Student: One glutamate stands out on our target, a SnoaL-like domain-containing protein: it is the only acidic residue in a site rich in aromatic rings and prolines. The binder is a nanobody.

Target sequence: MKEQQQADNEQNVPKQIMQHFTGLLLEGKLDEWAELFTTDAIFEFPYSPPGYPQRLEGKSAIFNHVNALFKFLKIHQFSEPTILIDSDQQRFVAEFTCEGVFLSTGKPYNQTYISVVSYNYDKITHYRDYWNPLIVMESEMGGVVDEQ

Starting nanobody: EVQLVESGGGLVQPGGSLRLSCAASGFLFFLITMYWVRQAPGKGLEWVSEINGDGSTTKYPQSVRGRFTISRDNAKNTLYLQMNSLRPEDTAVYYCAKPGPGFYRRGPLSPSDVRGQGTLVTVSS

The two are predicted to dock like this:
């Protein structure tokens, strides 16, 4: 029966990817984190404001971006991801949050993410990183002041 | 708040050189594309140069290509424009600019873009 196949193949891979993705970022192990991606992986930022990066092509570009970013941003924790799996496409959606701080200003970086992730075996081939651009823009300028 | 402060303008003879600087603060400078625009007396704004966040990609219109070089120092939050082989038609107020959150970009400066007060460059004998 097909039911004796390891159900963990389909359910565990998305969880393992996100556990490593968030855990390695928290530990600052960016070389290991980058190894979650295939050499030709695409990383996209669909809500990135004009003038900010929109797309990264390849593992090296992904590493360089995150390595530079974490000189200016510290993340203290991630929530447990809620994962919706599309196993027919080797793709999943993860919802999660972080709590952190912009190092240059001390302002909070408390972000909500939706990630649409495509993978092959245990490596990411496409990562679409949806986040709230207002969090970044509010840290930069005197937009509407949110005192909470 | 975002602040951009241009400096380095002045009077120079044709064929001369100037280096403009733009001190930036109040945003994550290293991430964002920066650009220069200029406005000659009685004329509209003209896009002059553009550089992406890490400095790997630069762009120029034909009017300045080969004479102007945009650069940035992300450690100092400073944007530069090296202007060589200056001509009288380069006379203008030069502004550095940061893209704003506007959805569409039409022309050299969107209404939501941030620019400094400018620095005057006069190329005259």
């Amino acid at each position: 029966m097909k039911e004796q196949q390891q159900a963990d193949n389909e359910q565990n891979v998305p969880k393992q990817i996100m556990q490593h993705f968030t855990g390695l970022l928290l530990e600052g192990k960016l070389d290991e984190w980058a190894e979650l991606f295939t050499t030709d992986a695409i990383f996209e930022f669909p809500y990135s404001p004009p003038g900010y990066p929109q797309r990264l092509e390849g593992k090296s570009a992904i590493f360089n971006h995150v390595n530079a970013l974490f000189k200016f941003l510290k993340i203290h924790q991630f929530s447990e991801p809620t994962i919706l799996i599309d196993s027919d496409q080797q793709r999943f959606v993860a919802e999660f949050t972080c709590e952190g701080v912009f190092l240059s200003t001390g302002k909070p970086y408390n972000q909500t993410y939706i990630s649409v992730v495509s993978y092959n075996y245990d490596k990411i081939t496409h990562y679409r990183d949806y986040w709230n651009p207002l969090i970044v823009m509010e840290s930069e300028m005197g937009g509407v002041v949110d005192e909470q | 708040e975002v602040q951009l402060v241009e400096s380095g303008g002045g009077l120079v003879q044709p064929g001369g050189s100037l280096r403009l600087s733009c001190a930036a603060s109040g945003f994550l400078f290293f991430l964002i594309t920066m650009y220069w625009v200029r406005q000659a007396p009685g004329k509209g704004l003209e896009w002059v140069s553009e550089i992406n966040g890490d400095g790997s990609t630069t762009k120029y219109p034909q009017s300045v290509r080969g004479r102007f070089t945009i650069s940035r120092d992300n450690a100092k939050n400073t944007l530069y424009l090296q202007m060589n082989s200056l001509r009288p038609e380069d006379t203008a107020v030069y502004y550095c600019a940061k893209p704003g959150p506007g959805f569409y970009r039409r022309g050299p400066l969107s209404p939501s873009d941030v620019r400094g007060q400018g620095t005057l460059v006069t190329v005259s004998s």

Tutor: That is target E140, which forms a salt bridge with binder K98 in CDR3. Numbering runs sequentially along each chain, with no antibody scheme. All the structures and binding effects we discuss are predicted, not measured. Each step alters the reference, meaning the best design so far.

Student: Does the F27H+L31W variant bind more tightly than the starting design?

Tutor: No, it is predicted to bind less tightly. In the reference's CDR1, F27 rests against target E140, and L31 against target Y52 and P53. The variant cannot be placed reliably, so contacts don't explain the loss.

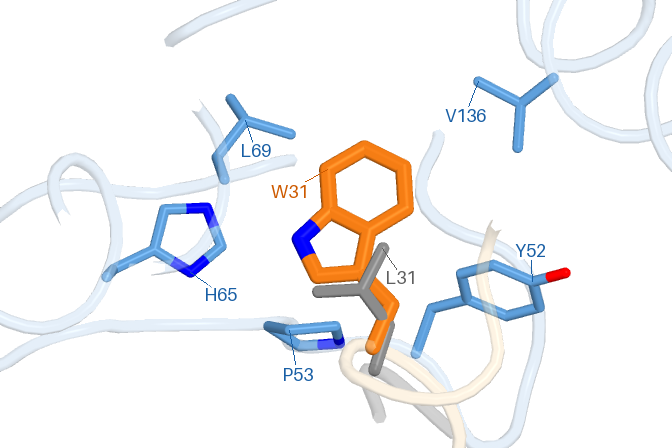
Binder L31W near target Y52, P53, H65 and L69, with the old side chain gray, the new one orange and target residues blue. Dashes in these pictures mark polar contacts in a single prediction; the description keeps to bonds found in a majority of the models.

Student: How does L31W+I32Y stack up against the reference?

Tutor: Behind it on predicted binding. Binder I32 normally lies against target G51 and Y52. Two bulky rings may crowd that target loop, but their placement is uncertain.

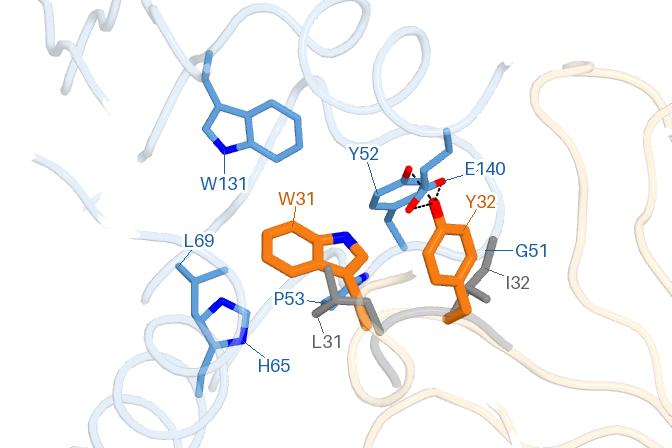
Binder L31W+I32Y near target G51, Y52, P53 and H65.

Student: Does L28D+P101I improve the fit?

Tutor: No, modelled binding worsens greatly. Binder L28 meets target F102, and binder P101 meets target M137, both nonpolar pairings. A charged aspartate beside a phenyl ring could be costly, although there is no dependable structure and the isoleucine may share the blame.

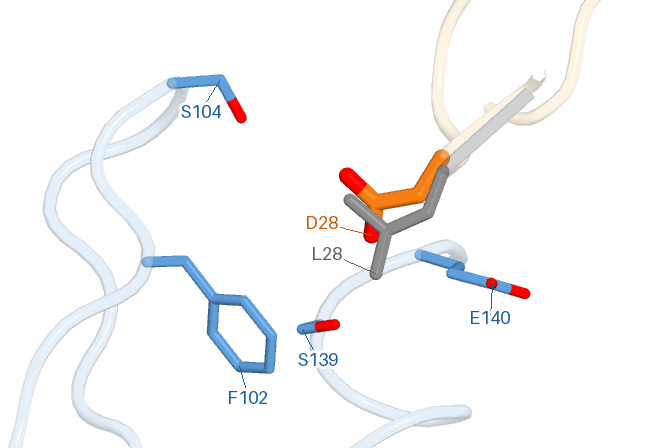
Binder L28D, laid onto the earlier design's pose, near target F102, S104, S139 and E140.

Student: What's the verdict on F27K?

Tutor: Unfavorable: weaker predicted binding. Lysine might seem a natural partner for target E140, but no trustworthy pose emerges to support a salt bridge. Giving up the ring's nonpolar surface may be the cost.

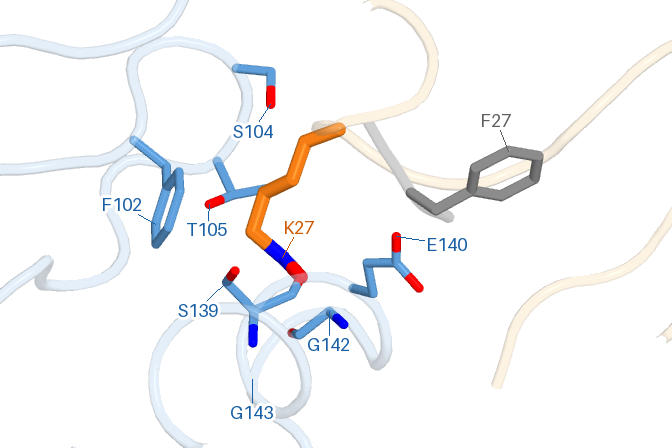
Binder F27K near target F102, S139 and E140.

Student: Does G100S tighten binding?

Tutor: No, the computed binding is looser. This CDR3 glycine only grazes target P50, and the serine's position is unresolved. Glycine allows backbone shapes that other residues resist, which may matter here.

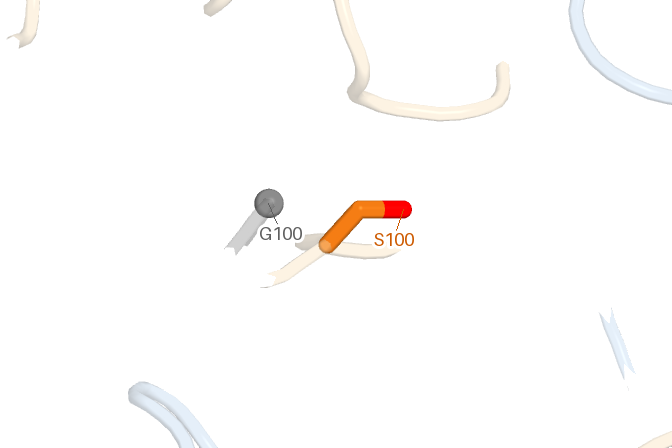
Binder G100S, with no target residue close enough to draw.

Student: How does F27M+P101F compare?

Tutor: Far ahead in predicted binding, so it replaces the starting design as the reference. Binder F101 keeps the proline's contact with target M137 and also reaches target P49, while binder M27 hardly meets target E140. A ring bridging a target helix and loop is the likelier source of the gain, but neither change is tested alone.

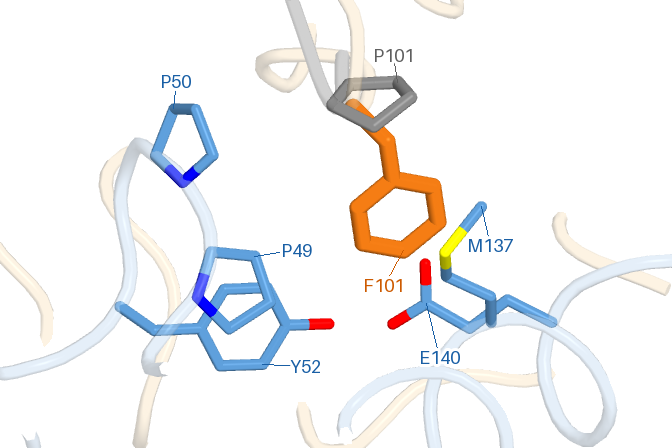
Binder P101F near target P49, P50, M137 and E140.

Student: Does L31F+I32L improve complementarity?

Tutor: No, predicted binding worsens. Binder F31 keeps target P53 and reaches H65 and L69 but gives up Y52, which binder L32 still touches. Binder L28 also loses target F102, so the new contacts may come at the expense of how CDR1 sits.

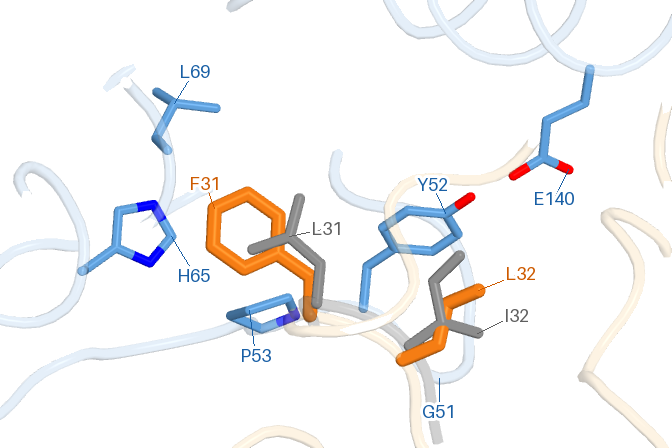
Binder L31F+I32L near target Y52, P53, H65 and L69.

Student: What's the verdict on I32T?

Tutor: Unfavorable, with weaker binding expected. The isoleucine sits against target Y52, whereas threonine merely skims G51 and Y52. A smaller, more polar side chain probably covers that ring less well.

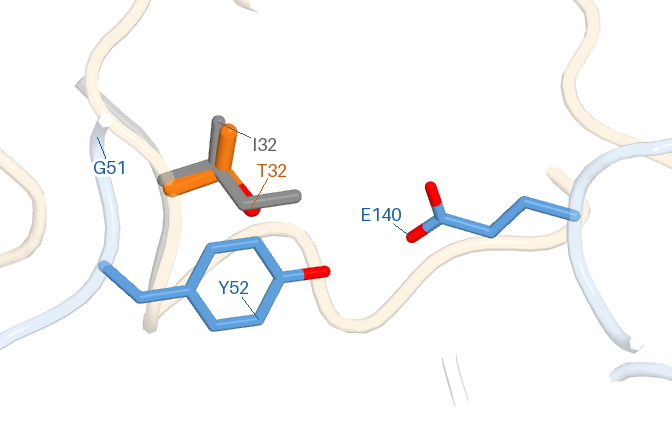
Binder I32T near target G51, Y52 and E140.

Student: Does F30N+K98R bind more tightly than the reference?

Tutor: Yes, it is predicted to, and both changes carry forward. Binder F30 touches target A68, L69 and F72, while N30 keeps only F72. Binder R98 preserves the salt bridge to target E140. Meanwhile, binder L28 gains target Y52, and binder L31 trades target P53 for H65 and L69. Removing the ring may let CDR1 settle differently, though the arginine could also contribute.

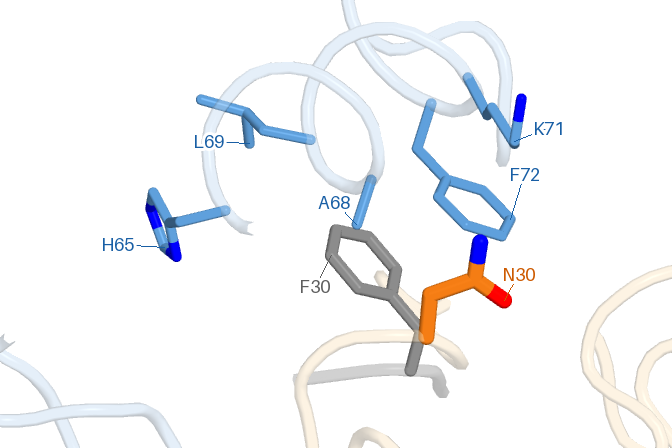
Binder F30N near target A68, L69 and F72.

Student: Where does T33L+F101W stand?

Tutor: Behind the reference on computed binding. Binder L33 keeps the backbone-to-backbone hydrogen bond with target G51 but lacks the hydroxyl for threonine's additional bond. Binder F101 by now touches target P49, V136, M137, E140 and M141. Tryptophan adds P133 and a hydrogen bond to E140 but loses M141. Either change could be responsible.

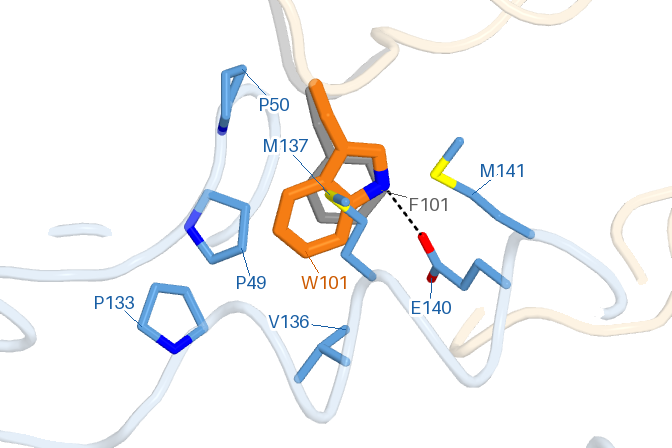
Binder F101W near target P49, P133, M137, E140 and M141.

Student: Does R98L+G100S make a better interface?

Tutor: No, predicted binding falls sharply, leaving no reliable pose. Leucine cannot replace the arginine's salt bridge to target E140, which is a plausible cause. However, G100S is unfavorable alone in an earlier step, so the lost charge may not explain everything.

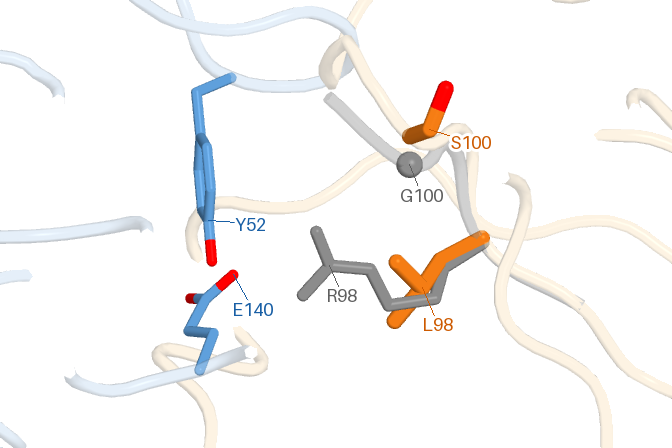
Binder R98L+G100S, laid onto the earlier design's pose, near target Y52 and E140.

Student: And the verdict on F29L+G102Q?

Tutor: Strongly unfavorable: much weaker modelled binding. Binder F29 only brushes target F72, as binder G102 does target P50, and the variant's arrangement is uncertain. Such light contacts don't explain so large a drop.

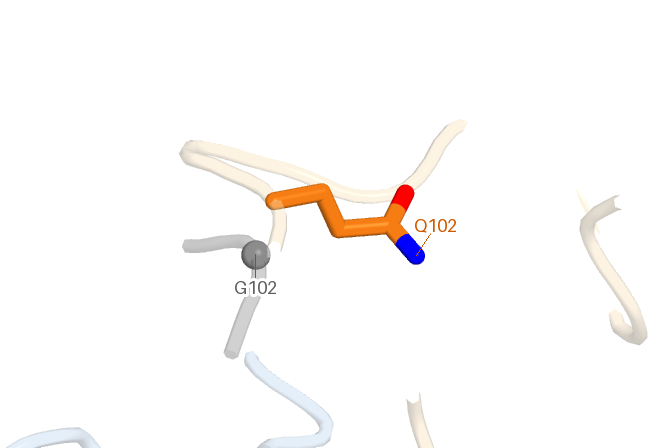
Binder G102Q, with no target residue near enough to show.

Student: Does L28W+F29Y hold the target more tightly?

Tutor: No, far less tightly in the prediction. Binder W28 keeps the leucine's contacts with target Y52, F72 and F102 and adds L69 and V136, but its backbone hydrogen bond switches from Y52 to E140. Binder L31 loses target L69, and binder Y29 stays peripheral. The large ring may displace its neighbors, so touching more residues need not help.

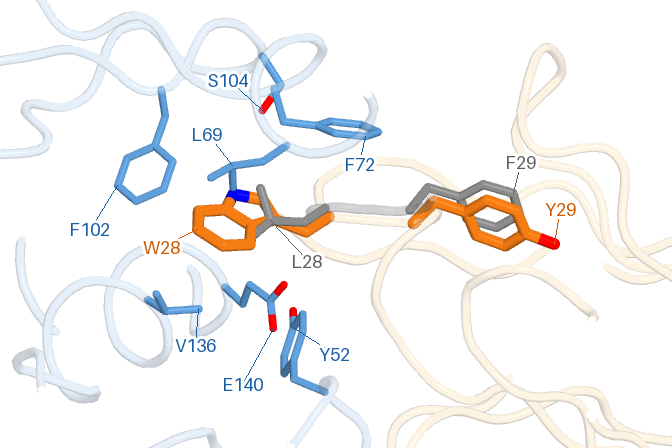
Binder L28W+F29Y near target Y52, L69, F72, F102 and E140.

Student: How does T33V+F101L stack up?

Tutor: Far behind on predicted binding. Valine resembles threonine in shape, but retains only the backbone hydrogen bond of the pair made to target G51. Binder L101 touches just target M137, losing the ring's reach across the site. Both losses probably matter.

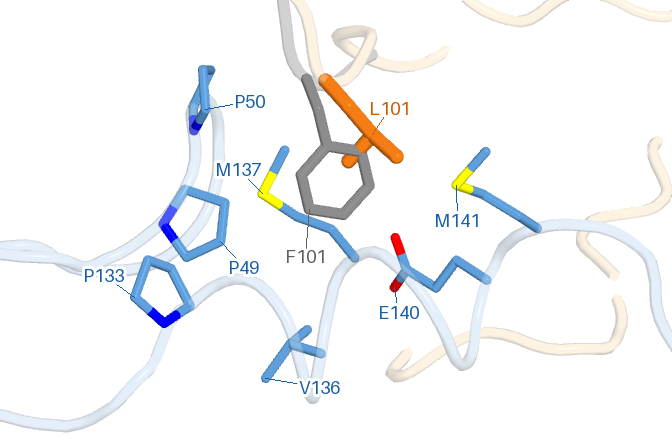
Binder F101L near target P49, V136, M137, E140 and M141.

Student: Does L31V+F101W improve the fit?

Tutor: No, computed binding worsens, even though binder V31 keeps target Y52, H65 and L69, and both it and binder N30 gain target A68. Binder W101 again trades target M141 for P133 and hydrogen bonds to E140. That casts suspicion on tryptophan, although no step isolates it.

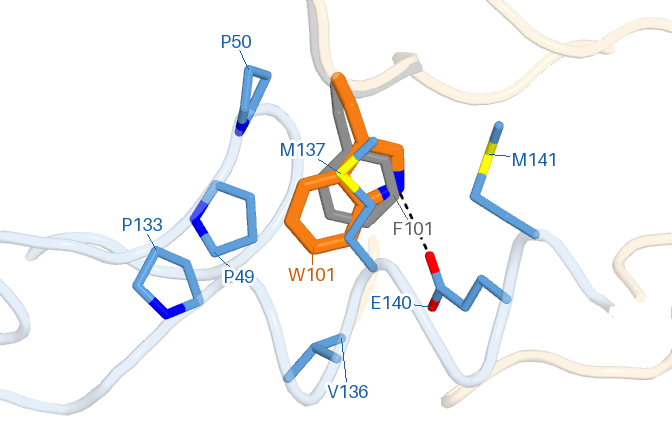
Binder F101W beside target P49, P133, V136, E140 and M141.

Student: What's the verdict on L31S?

Tutor: Very unfavorable: far weaker predicted binding. Binder L31 nestles among target Y52, H65 and L69. The variant has no convincing placement, but a small polar serine would presumably leave that largely nonpolar patch uncovered.

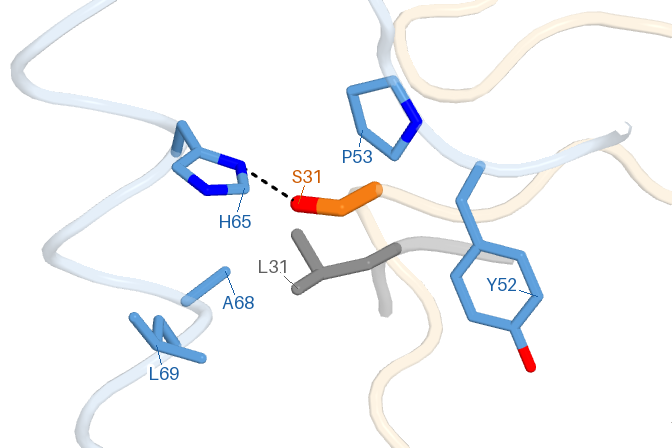
Binder L31S near target Y52, H65 and L69.

Student: Does G102D bind more tightly than the reference?

Tutor: Yes, by prediction, and it becomes the new reference. Like the glycine, binder D102 scarcely reaches target P50. The gains appear elsewhere: binder F103 meets target P49 and P133, and binder E1 meets target E140. The effect looks indirect, perhaps through the shape of CDR3.

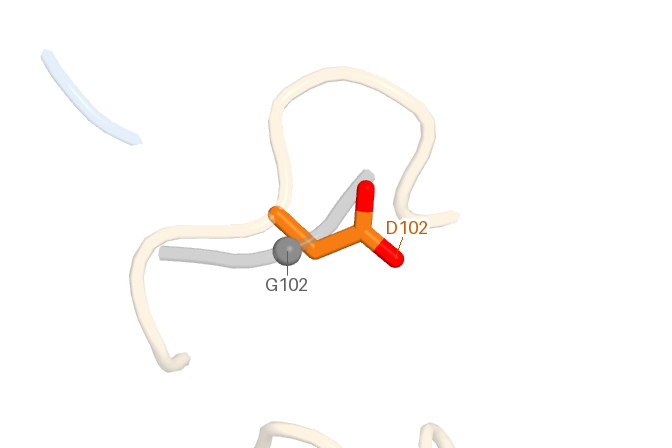
Binder G102D, with no target residue within drawing distance.

Student: How does I32V compare?

Tutor: Far behind on modelled binding. Binder V32 keeps target Y52 but loses G51. Binder L28 also loses its backbone hydrogen bond to target Y52, and binder E1 leaves target E140 and M141. Removing a single carbon appears to shift how the nanobody sits.

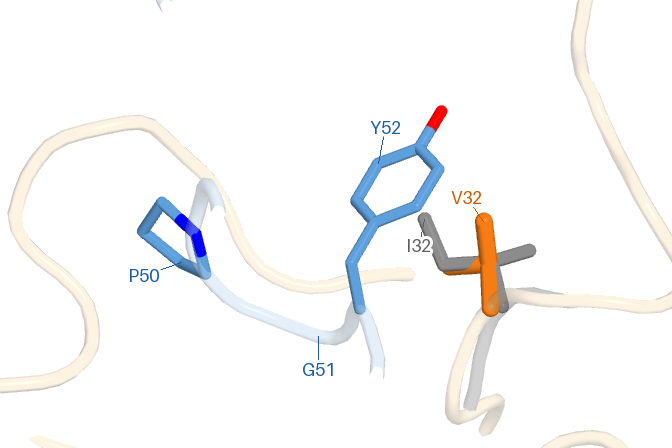
Binder I32V near target P50, G51 and Y52.

Student: Which design comes out best overall?

Tutor: The one carrying F27M+F30N+K98R+P101F+G102D. It is predicted to bind far better than the start, and its interface is modelled with confidence.

Final sequence: EVQLVESGGGLVQPGGSLRLSCAASGMLFNLITMYWVRQAPGKGLEWVSEINGDGSTTKYPQSVRGRFTISRDNAKNTLYLQMNSLRPEDTAVYYCARPGFDFYRRGPLSPSDVRGQGTLVTVSS

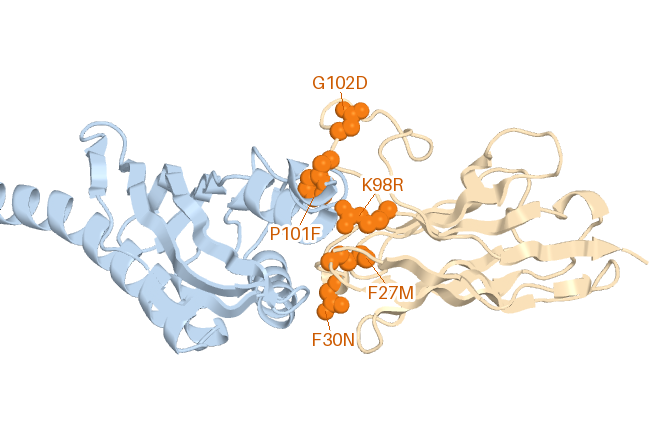
The whole final complex, with the target pale blue, the binder pale orange and side chains that differ from the start as orange spheres.

Student: So what does this target want from a binder?

Tutor: In CDR1, the predictions favor closely fitted aliphatic side chains around target Y52: leucine at 28, reaching target F72 and F102; leucine at 31, reaching target H65 and L69; and isoleucine at 32. They also favor threonine at 33, which hydrogen bonds to target G51 through both backbone and hydroxyl. Position 30 can do without a ring.

In CDR3, they favor a positive charge at 98 facing target E140, phenylalanine at 101 spanning target P49 and the M137 helix, glycine at 100 and aspartate at 102, with binder F103 lying against the target's prolines.

They argue against shrinking binder I32, or placing serine at 31 or 100 or lysine at 27. Less directly, because these changes come in pairs, they discourage aromatics at 28, 31 and 32, aspartate at 28, leucine or tryptophan at 101, and giving up the hydroxyl at 33 or the charge at 98.